# Side-chain substitutions in a nanobody designed against an RNase H domain

The target was an RNase H type-1 domain-containing protein from Lactobacillaceae.

Target sequence: MIRLYCDAARQQHSGVSTAGAIVIVNKQQQQFKTTLGPLPDNHAAEFTALLWILQQLSLQDAMLTIYVDSKIVADSLNKQYAKHYQAYVDDIWLILNQVKFVSIEWISEKENLGAHHLALQMLHQKNKS

Starting nanobody, numbered sequentially along the chain: QVQLVESGGGLVQAGGSLRLSCAASGSTSGLYRMGWYRQAPGKQRELVAVIFANGITRYADSVEGRSTISSDNAKNTVYLQLSSLKPEDTAVYYCNARLFFSLGDSSGQDYWGQGTQVTVSS

Co-folded model of the target and the binder:
Amino acid sequence: MIRLYCDAARQQHSGVSTAGAIVIVNKQQQQFKTTLGPLPDNHAAEFTALLWILQQLSLQDAMLTIYVDSKIVADSLNKQYAKHYQAYVDDIWLILNQVKFVSIEWISEKENLGAHHLALQMLHQKNKS
Amino acid sequence: QVQLVESGGGLVQAGGSLRLSCAASGSTSGLYRMGWYRQAPGKQRELVAVIFANGITRYADSVEGRSTISSDNAKNTVYLQLSSLKPEDTAVYYCNARLFFSLGDSSGQDYWGQGTQVTVSS
């Protein structure tokens, strides 16, 4: 069972976005963070963060639970439909179709502080110059 | 700016094969997916095949078992091998590249080639 926590941070004036993720396998935690570049809104950043982290993992035949603190992201993925973000949903599901089992769960921001902090650390580093 | 250059289209008899290629150049550091779409006259553009940077591939049902998408070791060129071609495969085939983020030009996150005609005669 792989447990994945994912979040993004986005600077409103520039659109510069970053991602943070925590991946737990057999009670061992691995932390990820990256820049994502400029994105048009917070939802695009959150979808992009998830798309990025899923490509960092070995998911063939995996048992996967995904935790995100955006209800729109979670709902869109569970419905496999998003009026304004369908391209993200489609690409994420192309990747997820390789897994044995996936659950996508909406959680509170308080429950996602680790991923959020990683995204903010990366955003702070990006602005440092 | 990303530029996509397609090649390999043409006229082929039913049952034949073609190999399409697409080279991407320019600002490709955020590229996470390349693929092929096609559009027949009077129809909407439809997916044919995609390949992700991590090697995952996906095919439309209409070409599954008859097509193979691959990339070379340089990672900015993708190929579509089409076999057992049918007249229904006649279309303009477009290469697509998608990036994680917009480069700030009019293309957004998706870049498209000019298209290459594939015509399958019976």

All structures and binding outcomes described here were computed rather than measured.

## Design 1: Y32->R + V50->Y + R58->N + F100->S

Taken together, Y32->R + V50->Y + R58->N + F100->S appeared to disfavor predicted binding strongly. In the starting binder, Y32 lay against target L51 and hydrogen-bonded to target D91, while F100 covered target T48, L51 and W52. Binder R58 rested on target L94, which V50 only grazed. The variant had no reliable pose, so the loss of aromatic packing was just one possible cause. The starting nanobody remained the parent sequence.

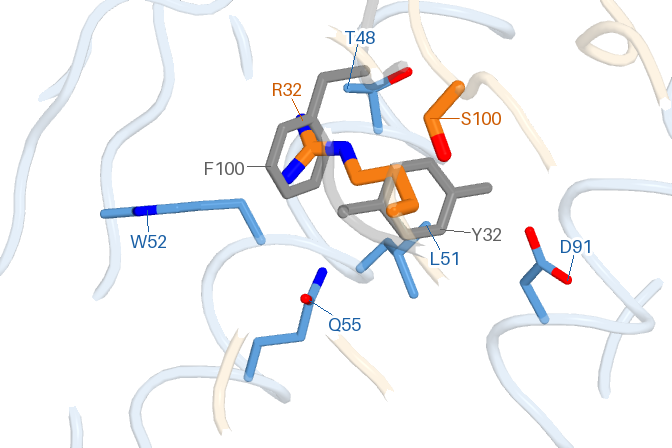
Y32->R and F100->S near target T48, L51, W52 and D91, with old side chains gray, new ones orange and target residues blue. Each close-up shows one of several predicted models, with close polar atoms joined by dashes; the text counts only contacts that most of the models share.

## Design 2: N54->L + S106->P + S107->G + G108->L

With N54->L + S106->P + S107->G + G108->L introduced, predicted affinity rose. Binder positions 106 to 108 in CDR3 had made no lasting contact. Now P106 met target Y85, G107 brushed target Y88, and L108 lay against target A87 and Y88. In CDR2, L54 kept the asparagine's contact with target Q55.

Proline and leucine offer nonpolar surfaces that suit tyrosine rings, which may explain the gain. However, the pose also shifted: binder R58 gained a hydrogen bond to the backbone of target L94, while binder I56, F100 and F101 left target I95, W52 and L36, respectively. This design became the parent sequence.

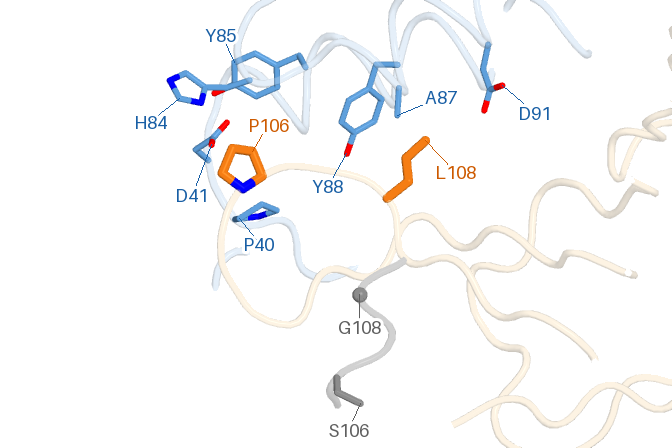
S106->P and G108->L near target Y85, A87 and Y88, with the old binder laid onto the new pose.

## Design 3: F101->T + D105->P

Under F101->T + D105->P, interaction with the target was predicted to be strongly favored. Binder F101 had only skimmed target P38, and T101 lightly touched the target loop at P38, L39 and P40. Binder D105 had grazed target P40, whereas P105 made no persistent contact.

The firmer new contacts arose nearby, between binder F100 and target L39 and between binder S102 and target P38. A smaller side chain at 101 and a rigid proline at 105 may have helped CDR3 settle against this loop. Both substitutions were carried forward.

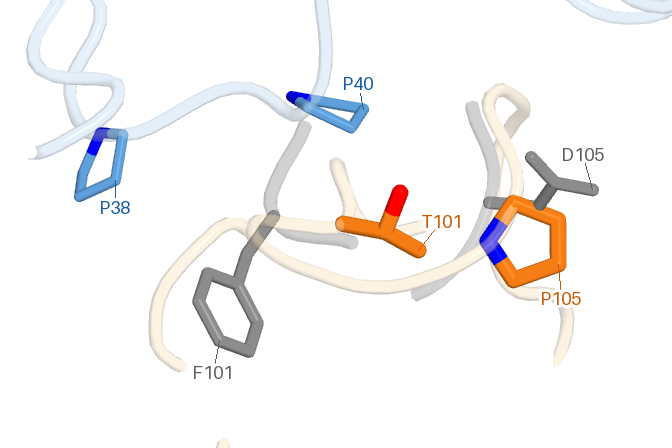
F101->T and D105->P beside target P38 and P40.

## Design 4: Y32->H + L103->E

The sequence containing Y32->H + L103->E was predicted to bind more tightly. In CDR1, H32 preserved the tyrosine's contact with target L51 and its hydrogen bond to target D91, but no longer packed against that aspartate. In CDR3, E103 just reached target P40, where L103 had lacked a regular partner.

Histidine may have supplied the hydrogen bond more compactly, and glutamate may have suited an exposed site, but these small contact changes did not clearly explain the gain. Both substitutions entered the parent sequence.

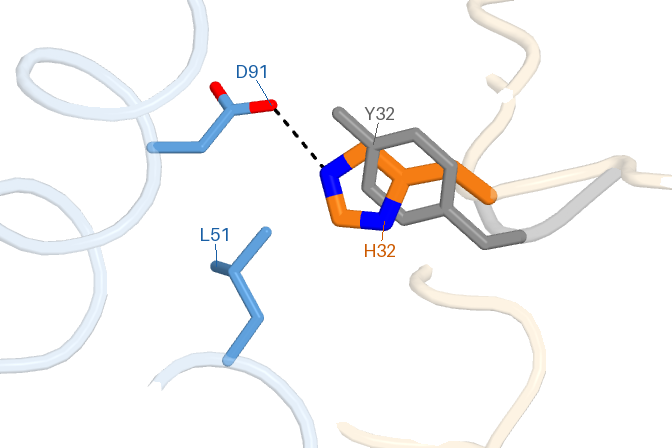
Y32->H beside target L51 and D91.

## Design 5: H32->E + R98->W

In terms of predicted binding, H32->E + R98->W was a large step backward. In the parent sequence, target D91 received a hydrogen bond from binder H32 and a salt bridge from binder R98 in CDR3. No dependable pose emerged for the variant. Removing a positive charge while adding a negative one probably made this region inhospitable to the aspartate. Neither substitution was kept.

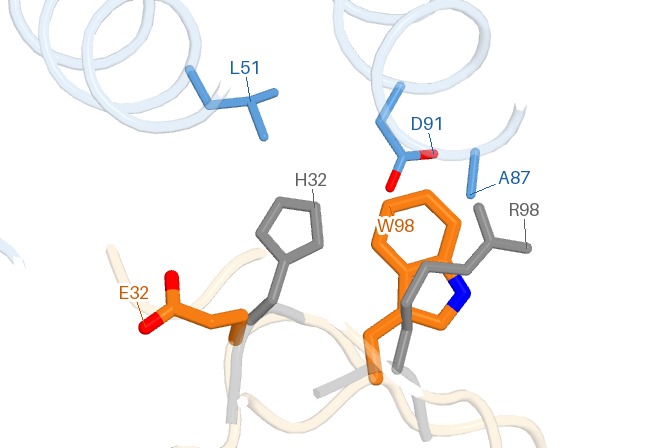
H32->E and R98->W near target L51, A87 and D91, with the variant laid onto the earlier pose.

## Design 6: L54->I + L108->G

As a pair, L54->I + L108->G appeared to disfavor modelled binding. Binder I54 still met target Q55, but G108, lacking a side chain, gave up the leucine's contacts with target A87 and Y88. Binder R33 and F100 also lost packing against target D91 and T48, respectively.

Binder R98 and F100 now reached target A87, and binder S102 formed a backbone hydrogen bond with target P38, but these gains apparently did not compensate. The missing leucine at 108 was a plausible cause, though it was not tested alone. The parent sequence stood.

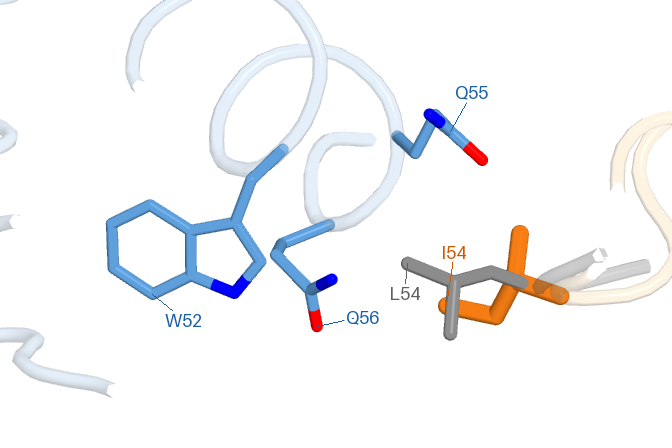
L54->I near target W52, Q55 and Q56.

## Design 7: S102->F + P106->E

With S102->F + P106->E introduced, computed affinity held roughly steady. Binder F102 extended the serine's contact with target P38 to target S14, G15, L39 and P40. Binder E106 retained the contact with target Y85, added target H84, and made a backbone hydrogen bond to target Y88. Broader contact thus brought no clear benefit, perhaps because losing proline's rigidity offset it. The pair was not adopted.

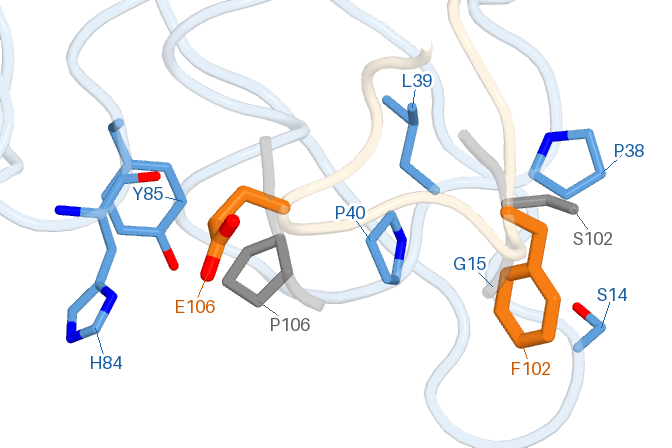
S102->F and P106->E among target S14, G15, P38, L39, P40, H84 and Y85.

## Design 8: R33->K + L108->N

Under R33->K + L108->N, the interaction was expected to be essentially unaffected. In CDR1, K33 preserved arginine's packing and salt bridge with target D91, suggesting that either positive side chain could serve. Binder N108 held target A87 but lost Y88.

Elsewhere, binder F100 exchanged target T48 for A87, binder P106 gained target D41, and framework L47 of the binder lost target L94. These changes may have roughly balanced. The parent sequence was retained.

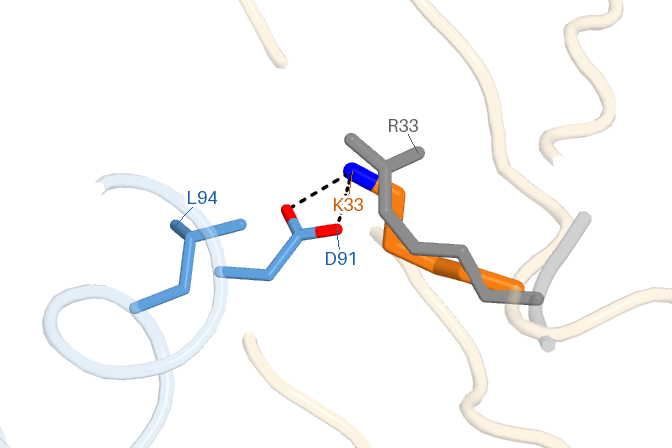
R33->K beside target D91 and L94.

## Design 9: F52->V + L54->G + R58->E + F100->I

The sequence containing F52->V + L54->G + R58->E + F100->I was predicted to bind much more loosely. In CDR2 of the parent sequence, F52 sat among the target's helical residues Q55, D91, L94 and I95, and L54 also met Q55. Binder R58 contacted target L94 and Q98, while binder F100 spanned target T48 and Y88.

The variant could not be placed reliably. Smaller side chains probably removed packing, and glutamate could not replace arginine as a hydrogen bond donor to the backbone of target L94. The substitutions were discarded.

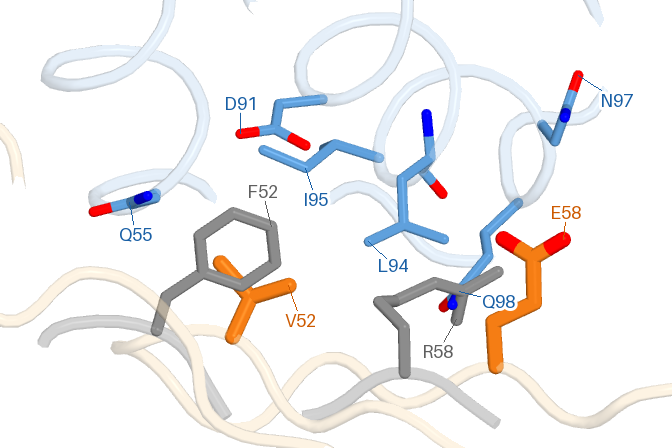
F52->V and R58->E near target Q55, D91, L94, I95 and Q98.

## Design 10: F52->K + L108->F

For computed binding, F52->K + L108->F was a major setback. Binder F52 had occupied a partly hydrophobic site by target L94 and I95, and binder L108 had covered target A87 and Y88. Burying a charged lysine could be costly, and a ring at 108 might crowd its neighbors, but without a trustworthy pose neither idea could be checked. The parent sequence was unchanged.

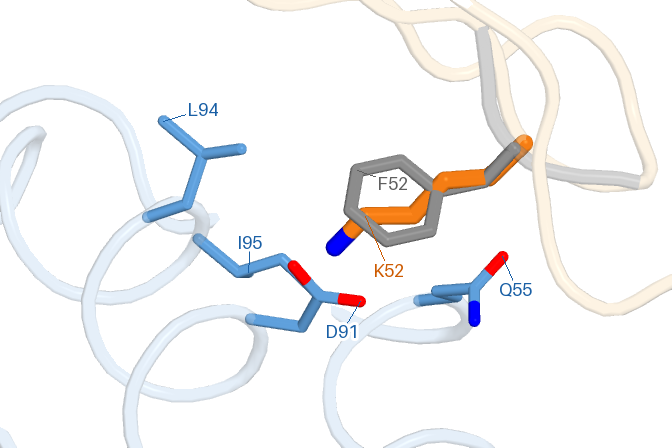
F52->K near target Q55, D91, L94 and I95, with the variant laid onto the earlier pose.

## Design 11: F52->P + L108->W

Taken together, F52->P + L108->W appeared to weaken predicted binding greatly, and no convincing complex emerged. Proline was unlikely to match phenylalanine's reach toward target L94 and I95, and it might have distorted CDR2. Tryptophan may also have been too bulky for the leucine's place against target A87 and Y88. Both substitutions were dropped.

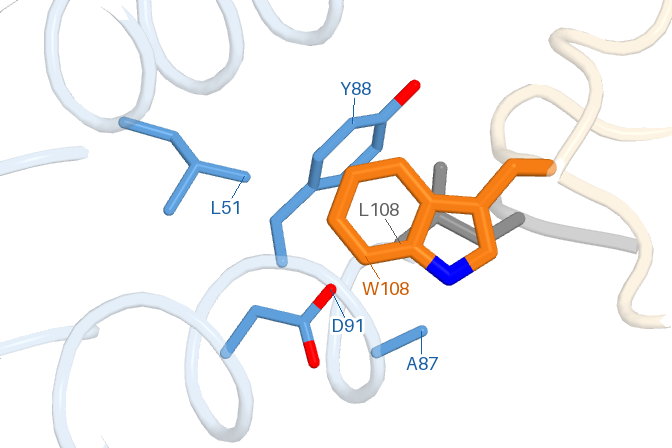
L108->W near target L51, A87, Y88 and D91.

## Design 12: R98->S + G107->D

With R98->S + G107->D introduced, predicted affinity fell sharply, and the pose was uncertain. Serine could not reproduce the salt bridge from binder R98 to target D91. Binder G107 had lightly touched target H84 and Y88, where aspartate would add bulk and charge. As in design 5, a loss of charge complementarity was plausible, although R98 was again not changed alone. The parent sequence stood.

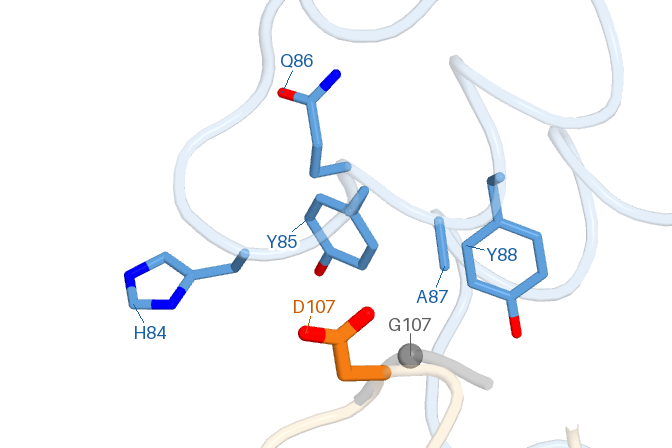
G107->D beside target H84, Y85, A87 and Y88.

## Design 13: V50->I + F52->L + S102->P + L108->H

Under V50->I + F52->L + S102->P + L108->H, the modelled interaction was strongly disfavored. Binder L52 kept target Q55 and I95 but, unlike phenylalanine, missed D91 and L94. Binder I50 only grazed target L94, against which V50 had packed. Binder P102 retained target P38, while H108 kept target A87 and lost Y88.

Binder R33, L47 and R58 also lost packing against target D91, L94 and Q98, respectively. Even hydrophobic replacements at 50 and 52 therefore seemed unable to preserve the fit along this helix. The design was set aside.

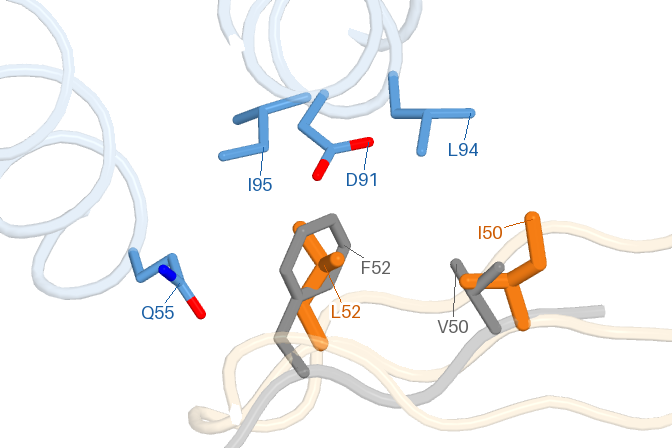
F52->L and V50->I near target Q55, D91, L94 and I95.

## Design 14: F52->E + L54->W

The sequence containing F52->E + L54->W was expected to bind far more weakly. It gave no reliable pose, so the explanation rested on the old contacts. Glutamate in place of binder F52 would bring negative charge close to target D91 and the nonpolar L94 and I95. Tryptophan might also have overfilled the leucine's position beside target Q55. Neither was carried forward.

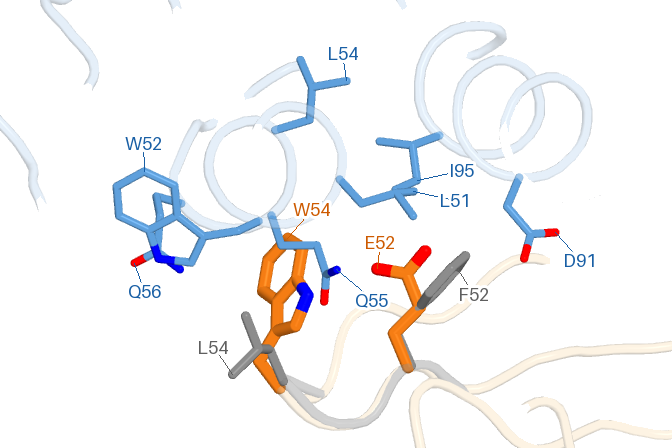
F52->E and L54->W near target W52, Q55, D91 and I95, with the variant laid onto the earlier pose.

## Design 15: T28->I + H32->Y + L54->A + T101->Y

In predicted binding, T28->I + H32->Y + L54->A + T101->Y fell far behind the parent sequence. Binder position 28 made no lasting contact in either form, and A54 still met target Q55. Binder Y32 kept histidine's contacts and again packed against target D91. Binder Y101 lay on target L36, G37 and P38, replacing threonine's light touch along P38 to P40.

Meanwhile, binder V50, F100 and S102 lost target L94, Y88 and P38, respectively. The ring at 101 may have displaced neighboring CDR3 residues. The parent sequence was retained.

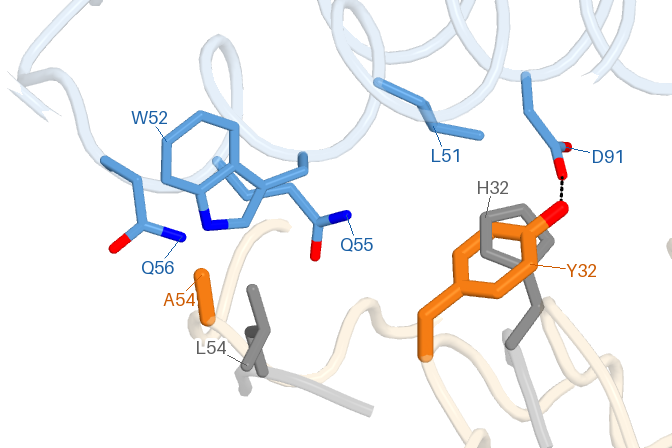
H32->Y and L54->A near target L51, Q55 and D91.

## Design 16: F52->H + S102->M + G107->W + L108->W

As a group, F52->H + S102->M + G107->W + L108->W appeared to disfavor computed binding heavily, and the binder's placement was unresolved. Histidine offered a smaller, more polar ring where F52 had met target L94 and I95. Methionine replaced the serine on target P38, and adjacent tryptophans replaced much smaller residues near target H84, A87 and Y88. Poorer CDR2 packing or a crowded CDR3 could each have contributed. None of the substitutions was kept.

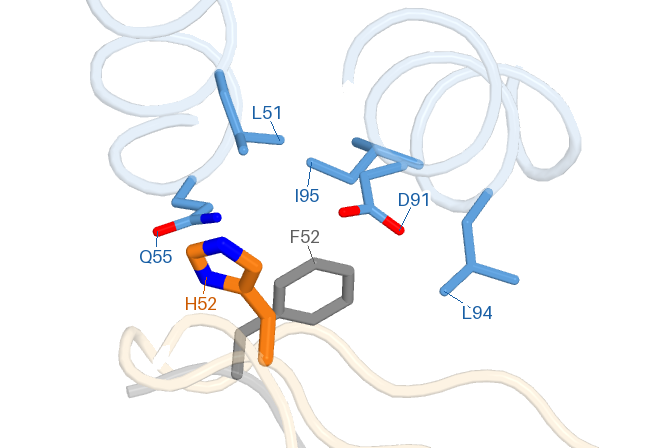
F52->H among target L51, Q55, D91, L94 and I95.

## Design 17: H32->Y + T101->Y

With H32->Y + T101->Y introduced, modelled affinity fell steeply. Binder Y32 retained the contact with target L51 and the hydrogen bond to target D91, adding packing against the latter. Binder Y101 pressed on target G37 and P38, in the loop that threonine had only brushed. Binder S102 again lost target P38, and binder P106 moved from target Y85 to P40.

This pair therefore sufficed for a large predicted loss without the other substitutions of design 15. Together with design 3, it suggested that a ring at 101 hindered the seating of CDR3, although position 32 may have shared responsibility. The parent sequence stood.

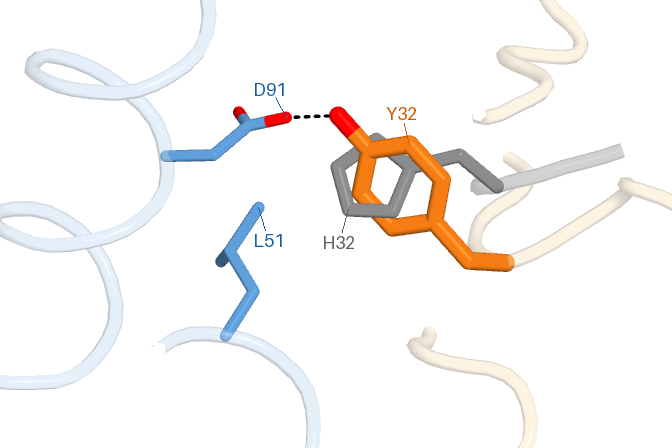
H32->Y beside target L51 and D91.

## The resulting sequence

Design 4 was the best overall, with a confidently modelled interface and far better predicted binding than the start. It carried Y32->H + N54->L + F101->T + L103->E + D105->P + S106->P + S107->G + G108->L.

Final nanobody: QVQLVESGGGLVQAGGSLRLSCAASGSTSGLHRMGWYRQAPGKQRELVAVIFALGITRYADSVEGRSTISSDNAKNTVYLQLSSLKPEDTAVYYCNARLFTSEGPPGLQDYWGQGTQVTVSS

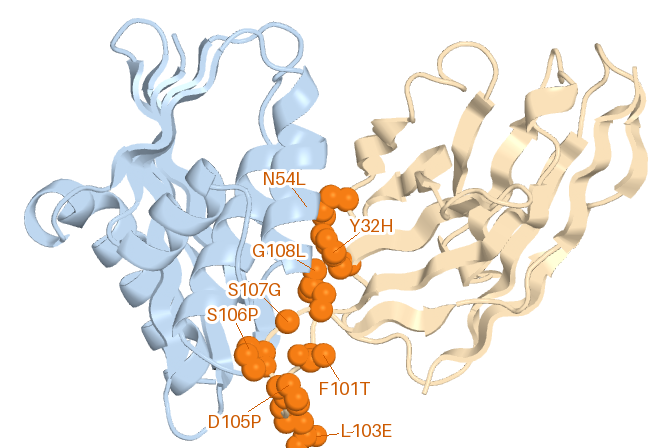
The whole final complex, with the target pale blue, the binder pale orange and side chains that differ from the start as orange spheres.

## What the predictions favored

Because substitutions always came in groups, the preferences of single positions remained inferences. Around target D91, the predictions favored positive charges and hydrogen bond donors: binder H32, arginine or lysine at 33, and R98. Along target Q55, L94 and I95, they favored a hydrophobic surface centered on binder F52 and supported by L47, V50, L54 and I56, with binder R58 hydrogen-bonding to the target backbone.

In CDR3, the favored arrangement placed aromatic F100 against target T48 and Y88, with a small T101 beside S102 at target P38. Binder P105, P106, G107 and L108 followed, with P106 on target Y85 and L108 on target A87 and Y88. Phenylalanine at 102, glutamate at 106 and asparagine at 108 were tolerated in the combinations tried.

The predictions argued against replacing binder F52, F100 or R98, bringing acidic side chains near target D91, putting an aromatic ring at binder position 101, or giving binder position 108 either glycine or an aromatic side chain.